User: What is the target?

Expert: It is the ribosomal silencing factor RsfS from Lentisphaerota, a protein that keeps the ribosomal subunits from joining. The site is a largely hydrophobic face of its sheet, bordered by loops and a helical stretch.

User: Here is the target sequence: MKADVPGKAEELAFICAKTADDHKADNVITLKVSGLSVITDYFVLCTGNSIPHLSAISDSVIREVRAKMNVRPRVVDGTAASLWTVVDFGSVIVHVLSPAMREQYQLESLWGDAPKIETLKLLAKKSL

And here is the starting design, a 63-residue minibinder: MSEEERERIRRGIEEAREYARGGDFHIAYFLAFMLRLRTEGIDEELYREVEEVMREILRELLR

The predicted pose of the binder on its target:
């Protein structure tokens, strides 16, 4: 009766990352944080280049997750107007932010030097 | 870790507190989480400060 299938959290993280990439988000990164964070299993980070783009990314992620997995966000924090929106699905939390916010906190340098975090940013290229 | 980097981290801690005071607990948590990764095993005093801030934020997220 048991099968080795991708976890539901991993599938959700993939859909979020793929959807963001499909909507032209920049620097889409998935961080596996199980065992490091008590609030989630994955962070998905992505960047939009304008307020309408930030809105389109977050709205598209919400729609696609609902369509493919019948899952709704528990919370949506922040706004496109504030340049940082958070979509909390529980096991996956999506951060959609502007380049300015991403640079201000030097986010790429923080997780680039953290070997204990698995990066899944090439999920869309696993067609083999 | 340079003194310039320590000062940037201290500003980051304060900004996480400001986000939390404004009710943006997920943003606050994420910033604190990243700062914890940067300080753990590197600067114990800053790490403890980040841990305190993260504990405060978690109380709000898990209510």
């Amino acid at each position: 009766m048991k099968a080795d299938v991708p976890g539901k959290a991993e599938e959700l993280a993939f859909i979020c990352a793929k959807t963001a990439d499909d909507h032209k988000a920049d620097n889409v990164i998935t961080l596996k944080v199980s065992g490091l964070s008590v609030i989630t299993d994955y962070f998905v980070l992505c960047t939009g280049n304008s307020i309408p783009h930030l809105s389109a990314i977050s709205d598209s992620v919400i729609r696609e997750v609902r369509a493919k997995m019948n899952v709704r966000p528990r919370v949506v924090d922040g706004t496109a107007a504030s340049l940082w929106t958070v979509v909390d699905f529980g096991s996956v939390i999506v951060h959609v932010l502007s380049p300015a916010m991403r640079e201000q906190y030097q986010l790429e340098s923080l997780w680039g030097d953290a070997p204990k975090i698995e990066t899944l940013k090439l999920l869309a290229k696993k067609s083999l | 870790m340079s003194e310039e980097e320590r000062e940037r981290i201290r500003r980051g801690i304060e900004e996480a507190r400001e986000y939390a005071r404004g009710g943006d607990f997920h943003i606050a948590y994420f910033l604190a989480f990243m700062l914890r990764l940067r300080t753990e095993g590197i600067d114990e005093e800053l790490y403890r400060e980040v841990e305190e801030v993260m504990r405060e934020i978690l109380r709000e997220l898990l209510r």

How do they fit together?

Expert: The binder's second helix lies across the target's Phe43, Trp84 and Val86, while the first reaches the target's Tyr105 and Gln106 and the third touches its Val38 and Ile39. All structures and changes in binding here are predictions, not measurements.

User: What does I27F/E40Q do?

Expert: It is computed to be unfavorable. In the second helix, Phe27 keeps Ile27's contact with the target's Trp84 but loses Val86. In the following loop, neutral Gln40 gives up the salt bridge to the target's Lys116. Either loss could matter.

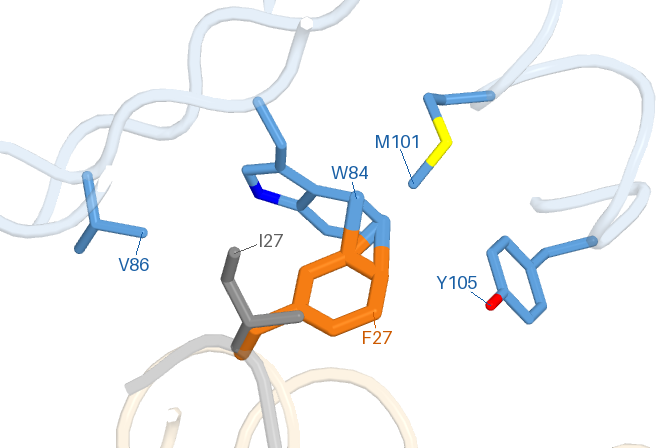
I27F near the target's Trp84, Val86 and Tyr105, with the old side chain gray, the new one orange and target residues blue. In every panel, a dashed line is a polar contact in that particular model; the discussion ignores those that don't recur across predictions.

User: And D24N/L61M?

Expert: The computed effect is neutral, so the starting design stays. Asn24, in the loop before the second helix, gains a hydrogen bond to the target's Asp77, as does the nearby binder backbone, but the binder's His26 side chain loses its own. Met61 rests against the target's Ile39 as leucine did.

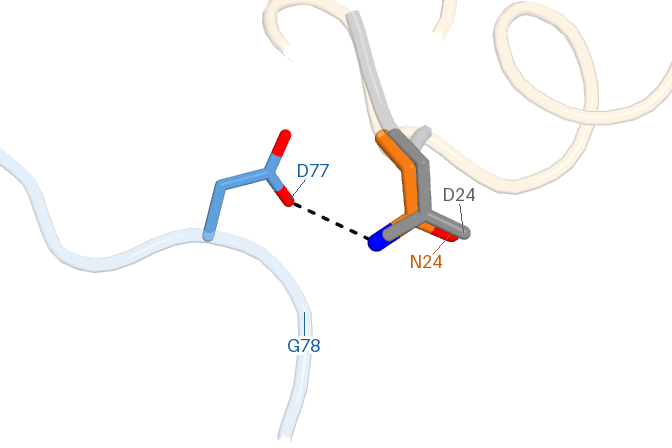
D24N beside the target's Asp77 and Gly78.

User: What about D24K/L31I?

Expert: This variant is computed to be unfavorable. Despite its positive charge, Lys24 only brushes the target's Asp77, and the binder's His26 loses its hydrogen bond there. Ile31 retains leucine's partners, the target's Trp84 and Tyr105, though its branching may suit the helix less well.

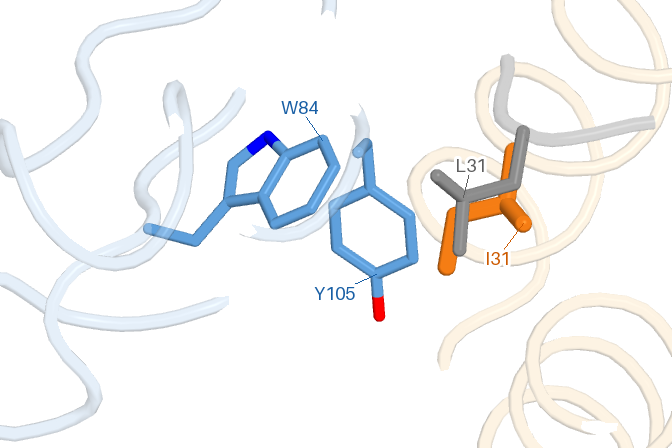
L31I with the target's Trp84 and Tyr105.

User: How does H26R/M34F fare?

Expert: It is computed to make little difference. Arg26 replaces histidine's hydrogen bonds to the target's Asp77 and Asp88 with salt bridges. Phe34 leaves the target's Leu110 for Leu31, Phe43 and Ile117, keeping Trp111. The binder's Glu5 also approaches the target's like-charged Asp113, so gains and costs may cancel.

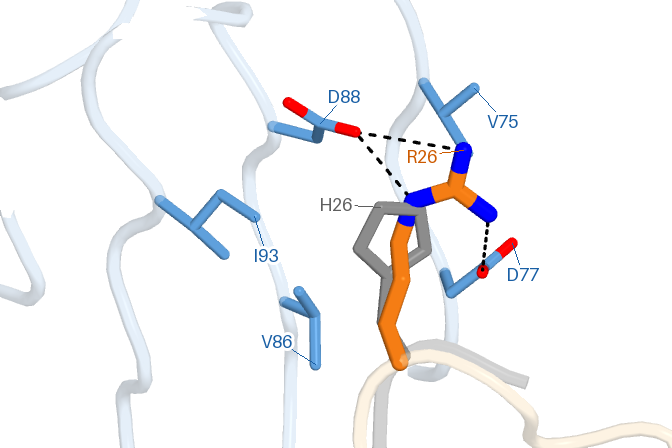
H26R among the target's Asp77, Val86 and Asp88.

User: And H26W/E40W?

Expert: That is computed to be strongly unfavorable, with no reliable bound arrangement to inspect. Tryptophan may be too bulky for His26's place against the target's sheet, and Trp40 cannot form a salt bridge with the target's Lys116.

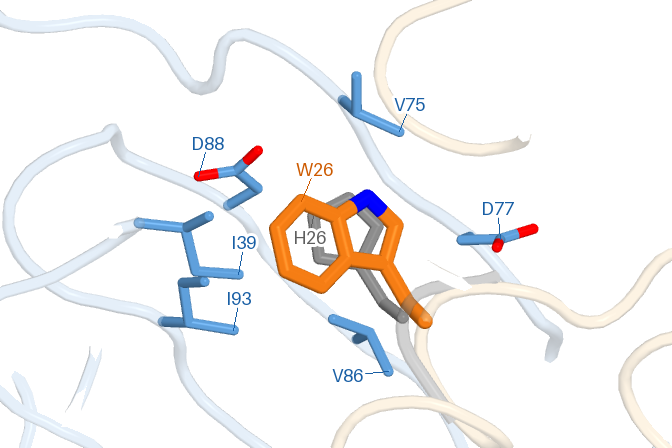
H26W with the target's Asp77, Val86, Asp88 and Ile93.

User: What happens with G12W/D24S?

Expert: The pair is computed to be favorable and becomes the best design so far. Gly12 in the first helix had no steady contact, whereas Trp12 lies against the target's Tyr105 and Gln106, plausibly burying more surface, although the binder's Arg8 stops packing on Gln106. Ser24 removes a negative charge near the target's Asp77, which now bonds to the backbone of the binder's His26 instead of its side chain. Either substitution could contribute.

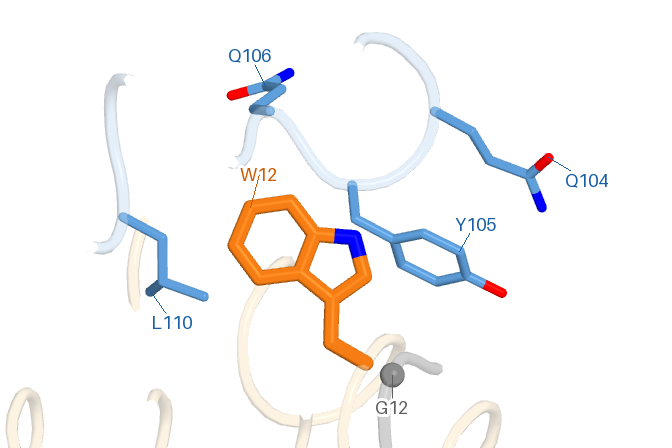
G12W beside the target's Tyr105 and Gln106.

User: With those carried forward, what does I27V/R38E do?

Expert: Essentially no change is computed. Smaller Val27 still reaches the target's Trp84, and Glu38, in the second helix, meets the target's Leu110 as arginine did. That contact probably uses the side chain's carbon stem, which could explain why reversing the charge is tolerated.

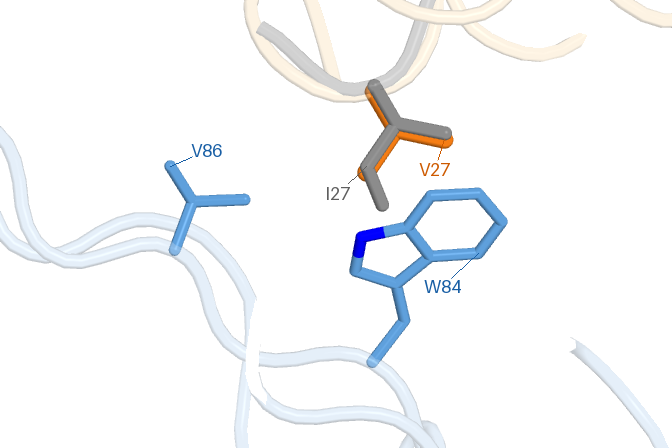
I27V near the target's Trp84 and Val86.

User: And F25H/M34Y?

Expert: This too is computed to be neutral. His25 bonds to the target's Asp77 through its backbone. Tyr34 keeps methionine's contact with the target's Leu110, trades Trp111 for Tyr105 and Leu107, and hydrogen-bonds to the backbone of Tyr105 and Gln106. The added bonds bring no net predicted gain.

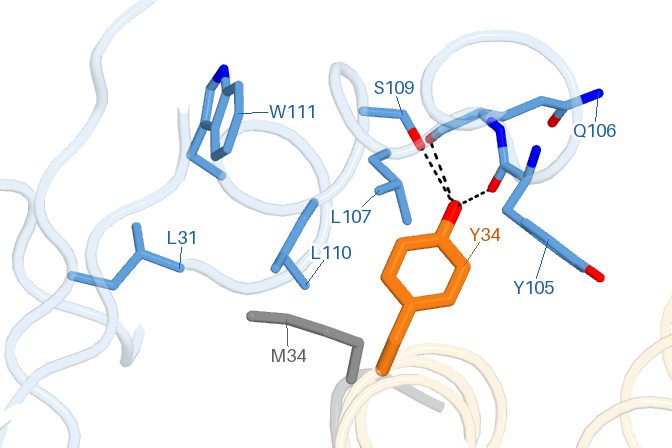
M34Y among the target's Tyr105, Gln106, Leu107 and Leu110.

User: What about G23N/M34L?

Expert: The computed result is strongly unfavorable, and no dependable complex emerges. Gly23 only grazed the target's Asp77, but the binder's loop may need glycine's backbone freedom. Leucine might also fit against the target's Leu110 and Trp111 less well than methionine or an aromatic ring.

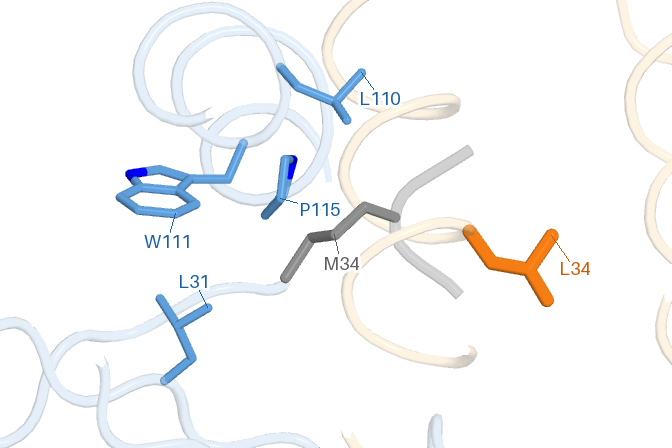
M34L laid onto the earlier design's pose, near the target's Leu110 and Trp111.

User: How does E15A/L61V turn out?

Expert: It is computed to be unfavorable. Ala15 in the first helix still touches the target's Tyr105 but cannot make glutamate's hydrogen bond to it. Val61 and the binder's Leu62 gain packing against the target's Ile39, so the missing bond is a plausible cause.

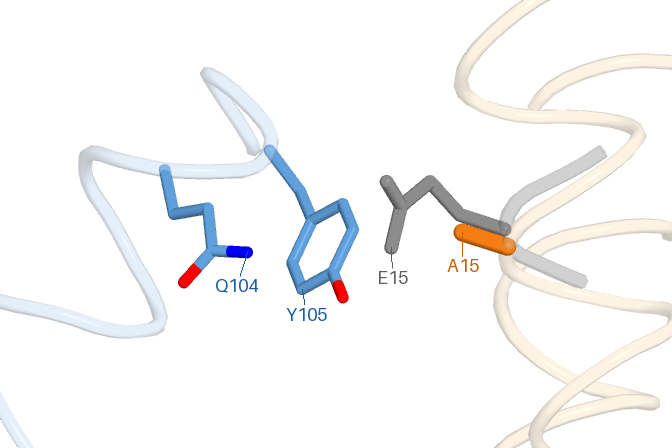
E15A beside the target's Gln104 and Tyr105.

User: And W12Y/R38I?

Expert: These substitutions are computed to be unfavorable together. The smaller Tyr12 ring keeps the target's Tyr105 but no longer covers Gln106, which bonds to the binder's Arg8 instead. Ile38 still meets the target's Leu110, while the binder's His26 loses its backbone bond to the target's Asp77. Reduced ring coverage may be part of the cost.

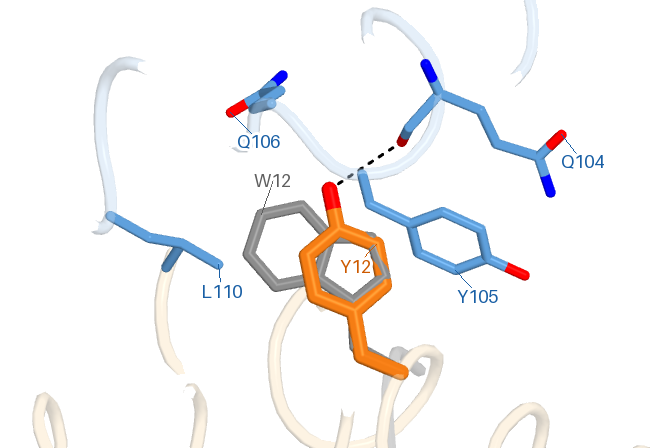
W12Y with the target's Tyr105 and Gln106.

User: What does Y29L/F30Q do?

Expert: It is computed to be highly unfavorable, leaving no trustworthy binding pose. Both positions are central in the second helix. Tyr29 hydrogen-bonded to the target's Ser37 and leaned on Ile39 and Phe43, while Phe30 sat among the target's Phe43, Leu45, Trp84, His95 and Leu107. Leucine lacks the hydroxyl, and polar glutamine probably suits that greasy pocket poorly.

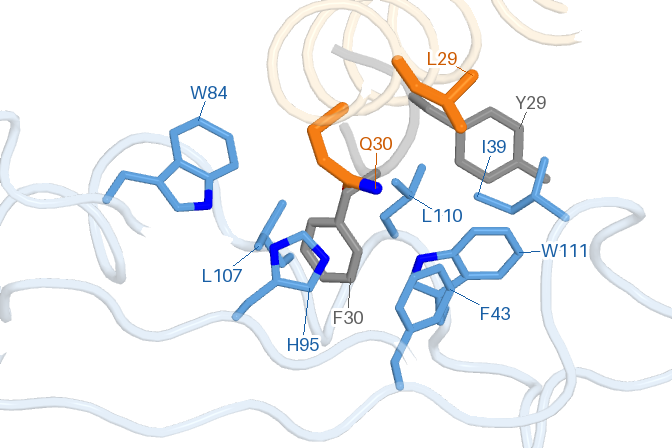
Y29L/F30Q with the target's Ile39, Phe43, Trp84 and Leu107.

User: And Y29A/L31I?

Expert: An unfavorable change is computed. Ala29 loses the target's Ser37 and Phe43 and scarcely reaches Ile39. Ile31 keeps its partners, and the binder's Arg38 gains bonds to the target's backbone at Tyr105 and Gln106. Removing the tyrosine seems costly, but L31I appeared in an earlier unfavorable variant and may share the blame.

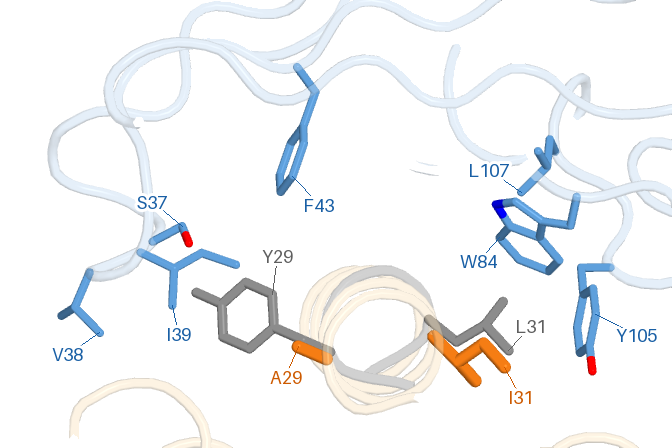
Y29A/L31I with the target's Ser37, Ile39, Phe43, Trp84 and Tyr105.

User: What about I27M/R38I?

Expert: This variant is computed to be unfavorable. Met27 extends beyond the target's Trp84 to Asp77 and Val86, and Ile38 stays against the target's Leu110. As in the other variant with R38I, the binder's His26 loses its backbone bond to Asp77. Isoleucine at 38 is therefore suspect, though never tested alone.

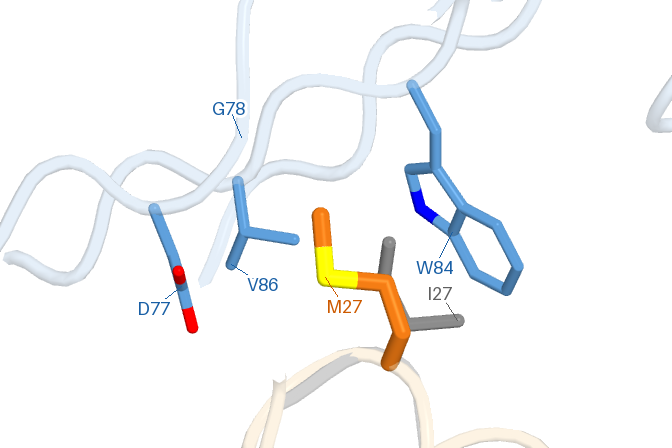
I27M near the target's Asp77, Trp84 and Val86.

User: How does E15D/H26L fare?

Expert: It is computed to be favorable, making it the best design so far. Shorter Asp15 preserves the hydrogen bond to the target's Tyr105. Leu26 gives up the bond to the target's Asp88 and contact with Ile93 but stays against Val75 and Val86, and the binder's Ile27 regains Val86. Leucine may suit those valines, though the contacts do not clearly explain the gain.

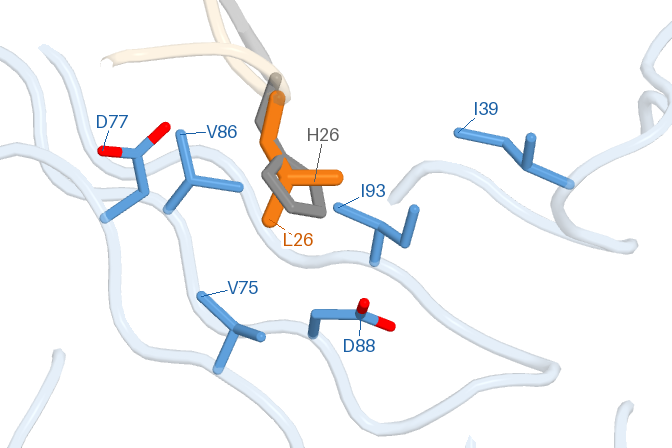
H26L among the target's Val75, Val86 and Asp88.

User: Building on that, what does F30V/M34Q do?

Expert: The pair is computed to be strongly unfavorable. Val30 keeps the target's Trp84 and His95 but loses Phe43, Leu45 and Leu107, probably leaving the pocket underfilled. Gln34 trades the target's Trp111 for Leu107, placing a polar amide in hydrophobic surroundings.

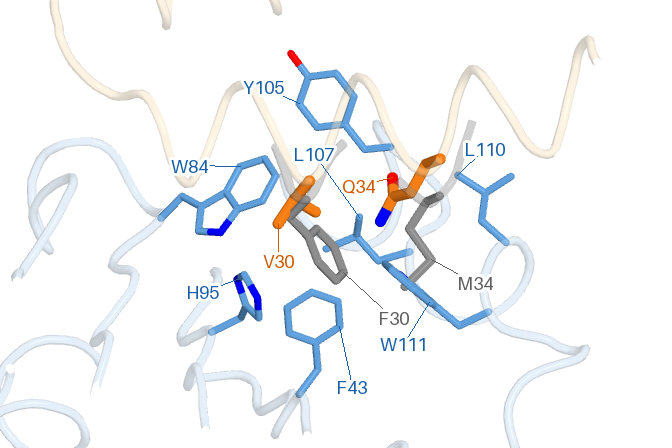
F30V/M34Q with the target's Phe43, Trp84, Leu107, Leu110 and Trp111.

User: And I27K/E51R?

Expert: This is computed to be favorable and replaces the best design so far. Lys27 keeps isoleucine's packing on the target's Trp84 and Val86, reaches Asp77 and hydrogen-bonds to Trp84's backbone. Methionine had similar reach without that bond, suggesting the amino group helps. The binder's Ser24 takes over bonding to Asp77 from Leu26's backbone, and its Tyr19 meets Trp84. Position 51, in the third helix, has no steady target contact before or after, though an indirect effect is possible.

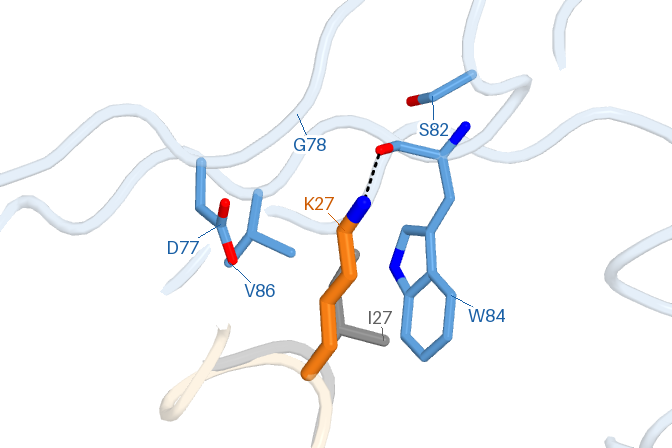
I27K with the target's Asp77, Trp84 and Val86.

User: Which design is best overall?

Expert: It is the one carrying G12W/E15D/D24S/H26L/I27K/E51R, computed to be far more favorable than the start. Its sequence is: MSEEERERIRRWIEDAREYARGGSFLKAYFLAFMLRLRTEGIDEELYREVREVMREILRELLR

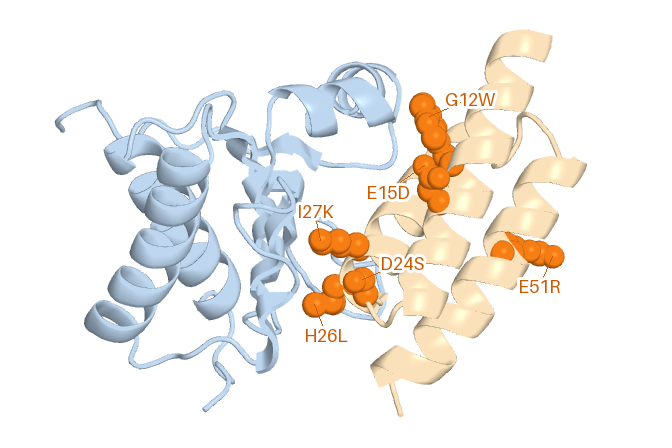
The final complex, with the target pale blue, the binder pale orange and side chains that differ from the start as orange spheres.

User: So what does this target want from a binder?

Expert: The predictions favor an aromatic center on the second helix: Phe30 in the pocket around the target's Phe43 and Trp84, and Tyr29 bonding to the target's Ser37. The binder's Leu31 and Met34 supply hydrophobic support, with aromatic rings tolerated at 34. Its Phe33 and Leu37 also pack there but were never varied.

Around that center, they favor a broad ring at binder position 12 over the target's Tyr105 and Gln106, and a hydrogen-bonding carboxylate at 15. Toward the target's Asp77 and Val86, the favored combination is a small polar residue at 24, leucine at 26 and lysine at 27, with its long stem and charged tip. The binder's Glu40 keeps its salt bridge to the target's Lys116.

The predictions argue against shrinking position 29 or 30, tryptophan at 26, isoleucine at 31 or 38, leucine or glutamine at 34, and replacing Gly23 or Glu40. Because the substitutions came in pairs, each individual preference remains an inference.